Target, a DUF6916 family protein from Sphingomonas: MTEELLPRPMVLEEFTPLVGKIVRVDCEPRNVDLTLVEAAPLPDRGATPRPPFVVIFHSDPKVKLLAGIYAMRSGSFGPALVYLENTVPPRDAVPGHYYQAVFN

Starting nanobody, numbered sequentially along the chain: QVQLVESGGGSVQAGGSLRLSCVASGDTSSIQALGWFRQAPGKEREGVAALLLNTGTPYYADSVKGRFTVSLDNAKNTVYLQMNSLKPEDTALYYCAAITVGSPSKGVGDMQFYWGQGTQVTVSA

In silico complex, binder last:
């Protein structure tokens, strides 16, 4: 159980099946749902131990997460620790907040 | 850098209680999670309880659910482990652990772990 709270390496392929799906983030008093809207490789400059990638999440406007580590889960994925931070909404974005997790 | 100092360990009869404390110092504003691990002789270190600071969400190993409670006094930078209904199987060296974000916005691999020295808990049958 608490092994779930240990950082572990992750790869893009863990996230690509979740695109378009709800990811539940553990929060108090109630868990928060995010939608995983994008999972994409980043330019690989050969300086990282694994191919870098980014994952983008969206929340309803009434949900606002501060930057930090969150435990998240979706179906058989997770729970896993992911560092989230706010990011710029994409062009023509749905109203709400956008978050990124960058893996290097 | 973060330093962690545990206290509150000791010997107790089965069925008894102990409360462990862990005081964090140094760059405490970077701490994102605080928790407790334990290691019994001849066994691997295992997670016992943890708390994510952003959300206040607690997590427990199945073997301690309902018996142990993790909590935080944010004003004192102190995490506690209340251990009730102790069993001989709970005998172990208990470590406080912290997860920080040590570099500017990076993925999971950029999180840093810090460990305390440990405090011994011994539960007699």
């Amino acid at each position: 159980m608490t092994e779930e709270l240990l950082p572990r390496p992750m790869v893009l392929e863990e996230f690509t099946p979740l695109v378009g799906k709800i990811v539940r983030v553990d929060c108090e008093p109630r868990n928060v749902d995010l939608t995983l809207v994008e999972a994409a490789p980043l330019p690989d400059r050969g300086a990282t131990p694994r191919p870098p990638f980014v994952v983008i999440f969206h929340s309803d406007p009434k949900v606002k997460l501060l930057a930090g580590i969150y435990a998240m889960r979706s179906g058989s994925f997770g729970p896993a620790l992911v560092y989230l931070e706010n990011t710029v909404p994409p062009r023509d974005a749905v109203p709400g907040h956008y978050y990124q997790a960058v893996f290097n | 850098q973060v330093q962690l100092v545990e206290s509150g360990g000791g010997s107790v009869q089965a069925g008894g209680s102990l409360r462990l404390s862990c005081v964090a110092s140094g760059d405490t504003s970077s701490i994102q999670a605080l928790g407790w691990f334990r290691q019994a002789p001849g066994k691997e270190r295992e997670g016992v309880a943890a708390l994510l600071l952003n959300t206040g969400t607690p997590y427990y190993a199945d073997s301690v659910k309902g018996r142990f409670t993790v909590s935080l006094d944010n004003a004192k930078n102190t995490v506690y482990l209340q251990m009730n209904s102790l069993k001989p199987e709970d005998t172990a060296l208990y470590y406080c652990a912290a997860i920080t974000v040590g570099s500017p916005s990076k993925g999971v691999g950029d999180m840093q772990f810090y460990w305390g020295q440990g405090t011994q808990v011994t539960v007699s049958a």

All structures and binding effects described here are computed by a predictive model, not measured in the laboratory.

## Step 1: P58T

P58T, in CDR2, is expected to make little difference, and the parent sequence stays. The binder's Pro58 only grazes the target's Glu28, and threonine finds no lasting partner. Next door, binder Thr57 settles against target Cys27 and Glu28, without a clear net benefit.

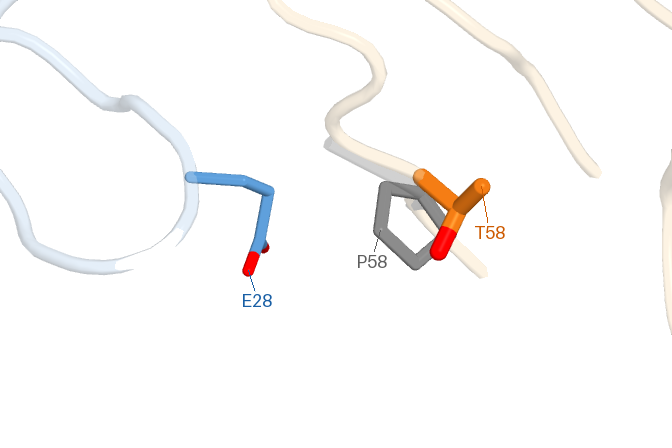
P58T beside target Glu28, with the old side chain in gray, the new one in orange and target residues in blue. The close-ups each come from a single predicted structure, whose polar contacts are dashed; the text follows the consensus of the predictions, so the two can differ.

## Step 2: N54D and F113R

Together, N54D in CDR2 and F113R in CDR3 are expected to hurt badly, and neither is kept. In the parent sequence, Asn54 skims the target from Leu66 to Tyr70, while Phe113 rests on target Leu6 and Pro7. The variant cannot be placed on the target with confidence. A charged arginine would plausibly suit that nonpolar patch poorly, but the aspartate could also be responsible.

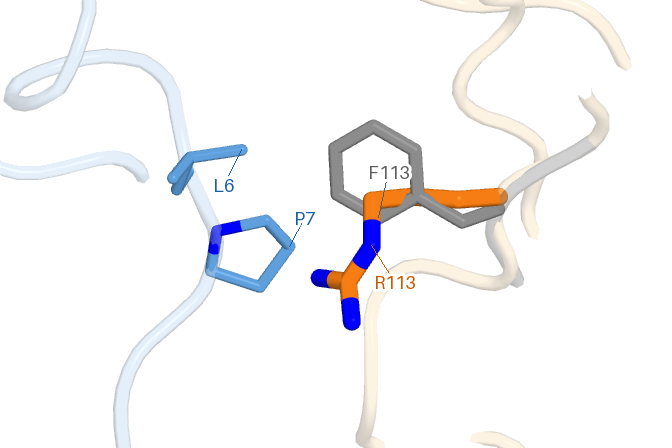
F113R near target Leu6 and Pro7, with the variant superimposed on the parent's pose.

## Step 3: L52N

On its own, L52N in CDR2 is expected to hurt severely, so it is dropped. The binder's Leu52 lies against target Tyr70 and Leu81, and with asparagine there is no reliable binding pose. The likely reason is that a polar amide pays to shed its water and gets little back from these hydrophobic neighbors.

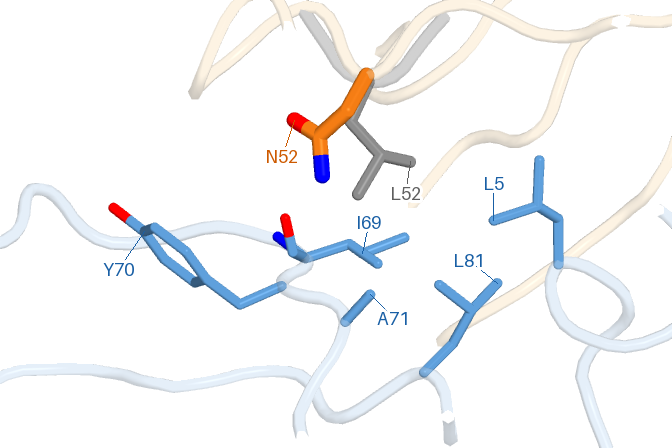
L52N superimposed on the parent's pose, among target Ile69, Tyr70, Ala71 and Leu81.

## Step 4: L52I and V108K

Pairing L52I in CDR2 with V108K in CDR3 is expected to help, and both enter the parent sequence. Binder residue 52 stays hydrophobic but trades target Tyr70 and Leu81 for Ile69, which binder Val101 stops touching. Where the binder's Val108 met target Pro7 and Arg8, Lys108 lies against target Tyr83. Lysine's long aliphatic stem can cover an aromatic ring, and nearby target Glu85 offers a complementary charge. The gain cannot be assigned to either mutation alone.

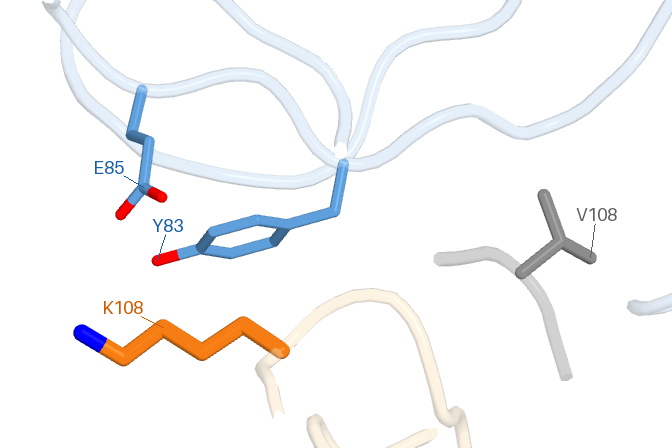
V108K with target Tyr83 and Glu85, the earlier binder superimposed on the variant's pose.

## Step 5: P58T and G107N

P58T returns alongside G107N in CDR3, a combination that is expected to help and is carried forward. Binder Thr58 again has no stable contact, while its neighbor Thr57 now rests on target Asp26 and Cys27. The binder's Gly107 brushes target Asn104, and the replacement asparagine adds only a glancing touch on target Val102. P58T was neutral in an earlier background, which points to Asn107 or to the pairing, but these light contacts do not settle it.

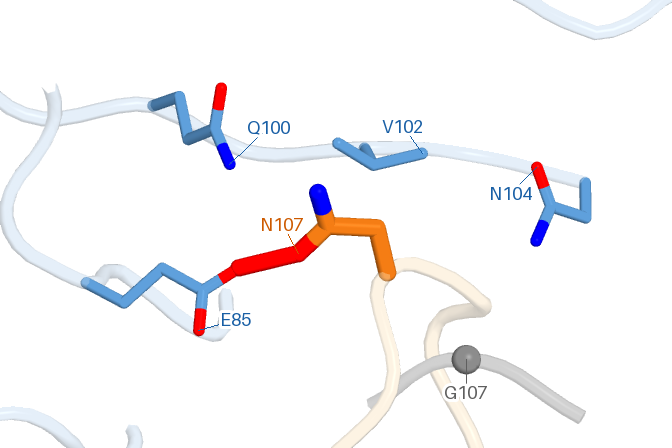
G107N near target Glu85, Gln100, Val102 and Asn104.

## Step 6: A50R

The CDR2 mutation A50R is expected to hurt and is set aside. The binder's Ala50 is only just within reach of target Thr2. Arginine makes hydrogen bonds to the backbone of target Thr2 and Leu5 and leans on Leu5 as well. Those additions apparently fail to pay for fitting a large, charged group among the target's leucines.

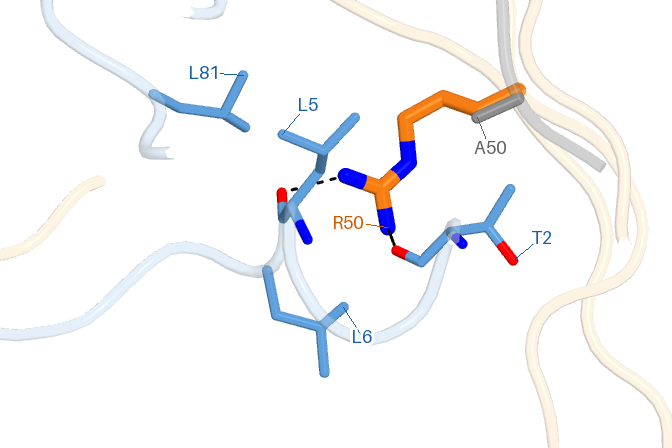
A50R with target Thr2, Leu5, Leu6 and Leu81.

## Step 7: F113V

Trimming CDR3 with F113V is expected to help, and the variant becomes the parent sequence. By now the binder's Phe113 touches only target Leu6, whereas valine reaches both Leu6 and Pro7. The framework also gains contacts: binder Phe37 meets target Glu3, binder Arg45 forms a salt bridge with that glutamate, and binder Trp115 meets target Leu6. A smaller hydrophobic side chain seems to let the target's N-terminal segment sit closer to the nanobody.

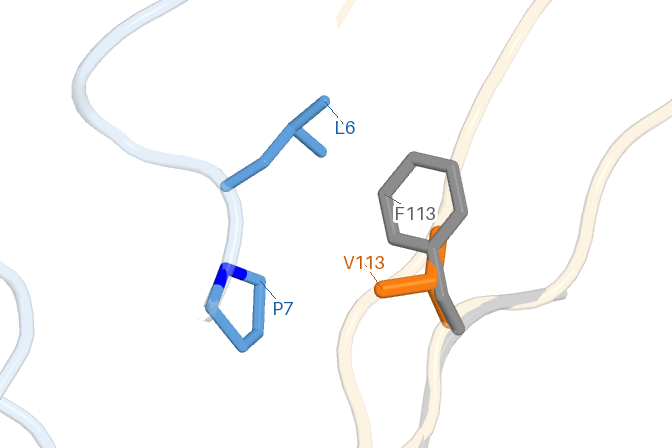
F113V beside target Leu6 and Pro7.

## Step 8: S29F

With S29F in CDR1, predicted binding is essentially unchanged, so the parent sequence stands. Neither serine nor phenylalanine at this binder position makes steady contact with the target, leaving the added ring nothing to bind.

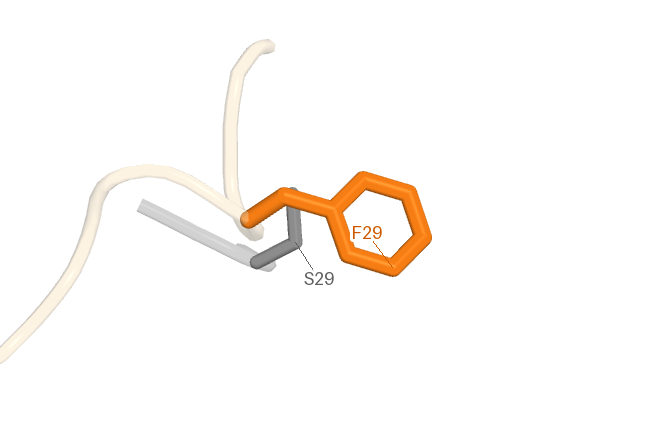
S29F, with no target residue close enough to be drawn.

## Step 9: I52Y and T55K

Two CDR2 mutations, I52Y and T55K, are expected to hurt in combination, and both are discarded. The binder's Ile52 now only grazes target Ile69, Ala71 and Leu81, while tyrosine sits more firmly on Ile69. Binder Thr55 spans target Cys27 and Tyr70; lysine keeps Tyr70, loses Cys27 and hydrogen-bonds to the target's Ile69 backbone.

A few contacts appear elsewhere, but binder Gln32 loses its own hydrogen bond to that backbone, and binder Phe37 and Arg45 release target Glu3. The two bulkier residues may shift the nanobody at the expense of established contacts.

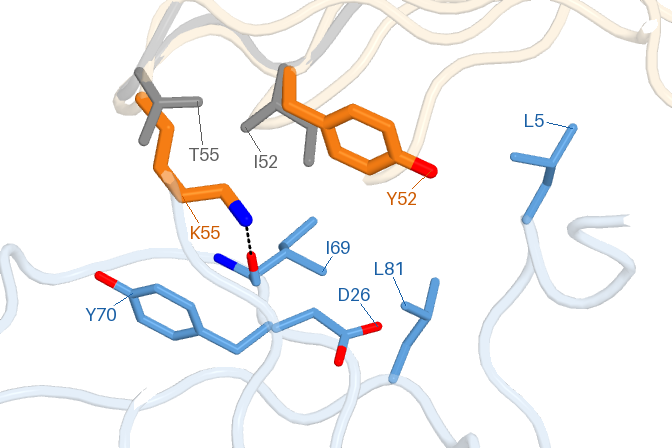
I52Y and T55K near target Asp26, Ile69, Tyr70 and Leu81, the earlier binder superimposed on the variant's pose.

## Step 10: T55L and V113P

T55L in CDR2 with V113P in CDR3 is expected to hurt a great deal, so the parent sequence is retained. Binder Leu55 preserves threonine's contacts with target Cys27 and Tyr70, but Pro113 abandons valine's contacts with target Leu6 and Pro7. Binder Thr57 also leaves target Asp26 and Cys27, and binder Gln32 loses its hydrogen bond to target Ile69. Proline's rigid backbone may distort the base of CDR3, although the leucine could contribute to the loss too.

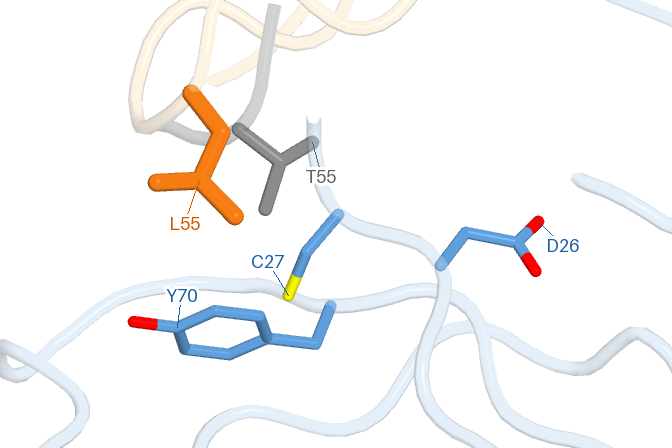
T55L with target Asp26, Cys27 and Tyr70.

## Step 11: T57S and Y59D

Changing CDR2 by T57S and Y59D is expected to hurt, and the pair is not taken forward. The binder's Thr57 covers target Asp26, Cys27 and Glu28, while the smaller serine reaches only Asp26. Binder Tyr59 lies on target Leu5 and Asp26 and hydrogen-bonds to the latter. Aspartate touches target Thr2 and Leu5 but loses that bond, and its charge may repel Asp26. Either mutation could account for the decline.

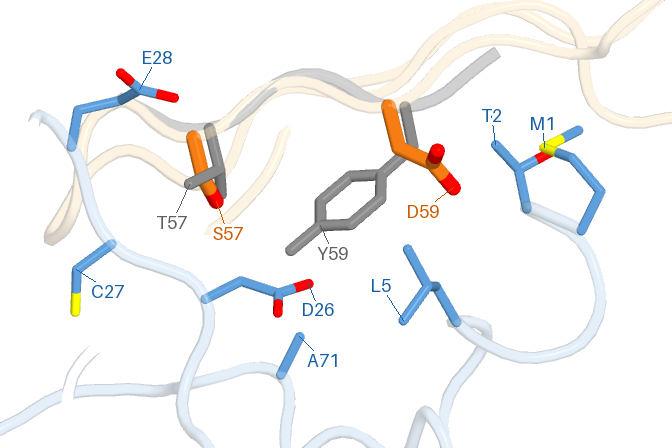
T57S and Y59D near target Thr2, Leu5, Asp26, Cys27 and Glu28.

## Step 12: Y59L and V101L

Introducing Y59L in CDR2 and V101L in CDR3 is expected to hurt substantially, and neither stays. Binder Leu59 keeps target Leu5 but, lacking tyrosine's reach and hydroxyl, gives up Asp26. Binder Leu101 adds target Ile69 to valine's contact with Tyr83. Among other gains, binder Lys106 forms a salt bridge with target Glu85, yet the binder loses Gln32's hydrogen bond to target Ile69 and its hold on target Glu3. As in step 11, the decline accompanies the loss of Tyr59, which suggests that residue matters without isolating it.

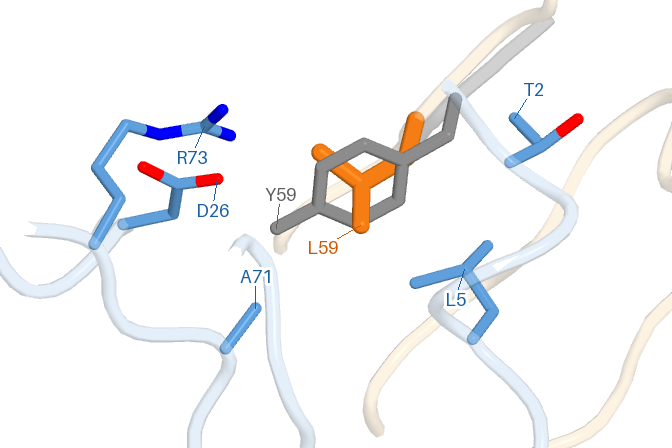
Y59L near target Thr2, Leu5, Asp26, Ala71 and Arg73.

## Step 13: P104G

P104G in CDR3 is expected to help and joins the parent sequence. Neither proline nor glycine at this binder position touches the target consistently, so direct contacts do not explain the gain. Glycine's backbone freedom may allow the loop a more comfortable shape.

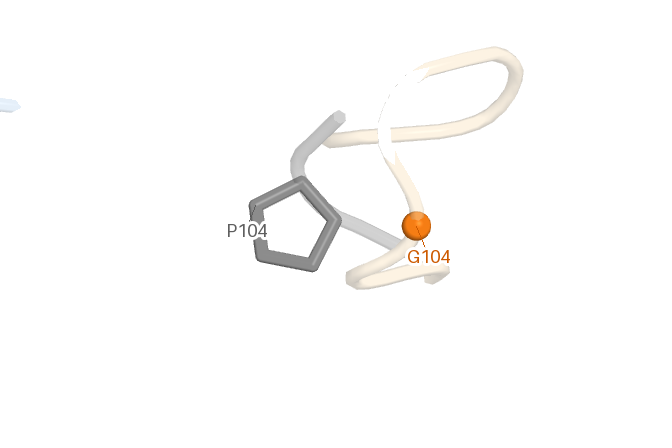
P104G, with the earlier binder superimposed on the variant's pose and no target residue close enough to be drawn.

## Step 14: T55V and M111F

Combining T55V in CDR2 with M111F in CDR3 is expected to hurt sharply, and the parent sequence is unchanged. The binder's Thr55 now has a backbone-to-backbone hydrogen bond with target Glu28 in addition to touching Cys27 and Tyr70; valine retains only Tyr70. Binder Met111 nestles among target Pro7, Ile69 and Leu81, and phenylalanine adds Tyr83. Binder Ile52 gains target Ile69, but binder Gln32 loses its hydrogen bond there and binder Asn54 leaves target Tyr70. The rigid ring may fit less well than flexible methionine, or threonine's hydroxyl may help shape CDR2.

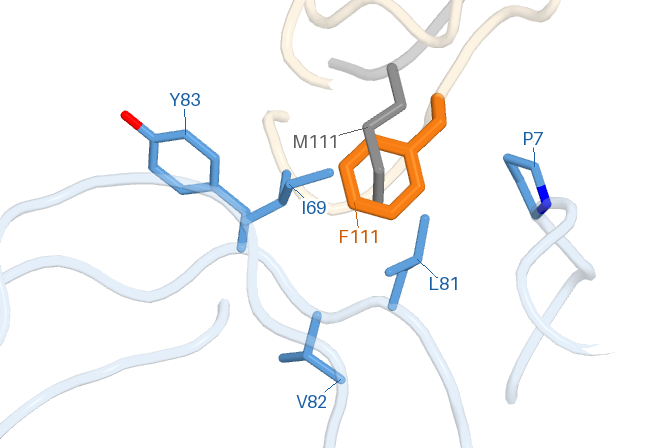
M111F among target Pro7, Ile69, Leu81, Val82 and Tyr83.

## Step 15: I99Q

The single CDR3 mutation I99Q is expected to hurt greatly and is not kept. Like isoleucine, binder Gln99 touches target Pro7, and it adds a hydrogen bond to the target's Leu5 backbone. Binder residues 105 to 107 gain contacts too. However, the salt bridge from binder Lys108 to target Glu85 disappears, as do binder Met111's contact with target Leu81 and binder Thr55's bond to target Glu28. A polar group in this hydrophobic spot probably unsettles the surrounding fit.

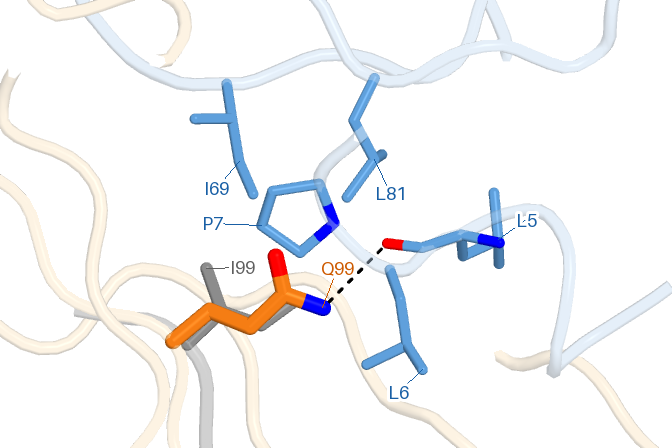
I99Q near target Leu5, Leu6, Pro7, Ile69 and Leu81.

## Step 16: G56N

G56N in CDR2 is expected neither to help nor to hurt appreciably, and the parent sequence remains. Glycine and asparagine at this binder position both merely brush target Glu28, so the new side chain adds little.

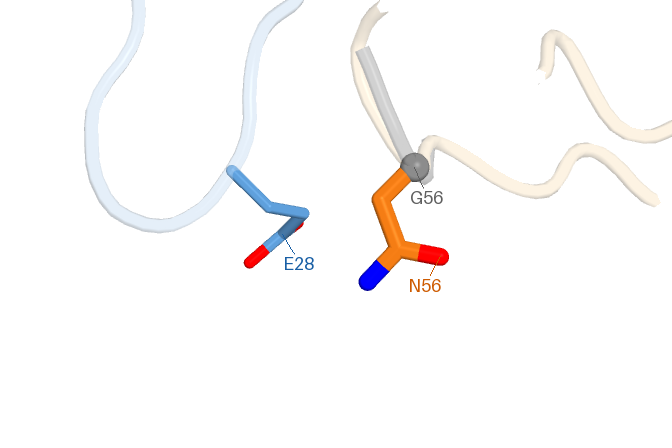
G56N beside target Glu28.

## What the target favors

The best design comes from step 13 and carries L52I, P58T, P104G, G107N, V108K and F113V. It is predicted to bind far better than the starting nanobody, with a confidently modelled interface.

Final sequence: QVQLVESGGGSVQAGGSLRLSCVASGDTSSIQALGWFRQAPGKEREGVAALILNTGTTYYADSVKGRFTVSLDNAKNTVYLQMNSLKPEDTALYYCAAITVGSGSKNKGDMQVYWGQGTQVTVSA

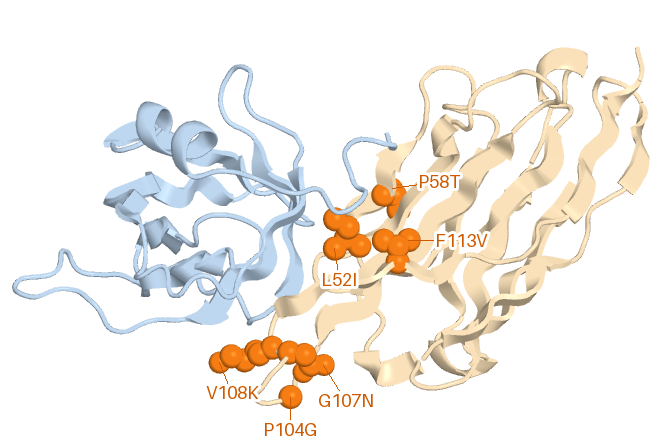
The final complex, with the target in pale blue, the binder in pale orange and side chains that differ from the start as orange spheres.

The predictions favor a snug hydrophobic surface against target Leu6, Pro7, Ile69, Leu81 and Tyr83. The binder supplies it through Ile99, Val101, Met111 and Val113, supported by framework Phe37 and Trp115. Valine does better than phenylalanine at binder position 113, and position 52 appears to want an aliphatic residue.

Polar contacts surround this patch. Binder Gln32 and Asn54 hydrogen-bond to the target's Ile69 backbone, and binder Gly47 bonds through its backbone to target Thr2 and Glu3. Binder Arg45 and Lys108 pair with target Glu3 and Glu85, respectively. Along target Asp26 to Glu28, the favored binder residues are Thr55, Thr57 and the hydrogen-bonding Tyr59, although their replacements were tested only in pairs. Away from direct contact, glycine is preferred to proline at binder position 104.

The predictions argue against arginine at binder position 50 and polar amides at 52 and 99. Less certainly, they disfavor arginine or proline at 113 and an aromatic ring at 111. They also caution against adding contacts at the expense of existing ones, especially the hydrogen bond from binder Gln32 to target Ile69, which four of the poorer variants lose.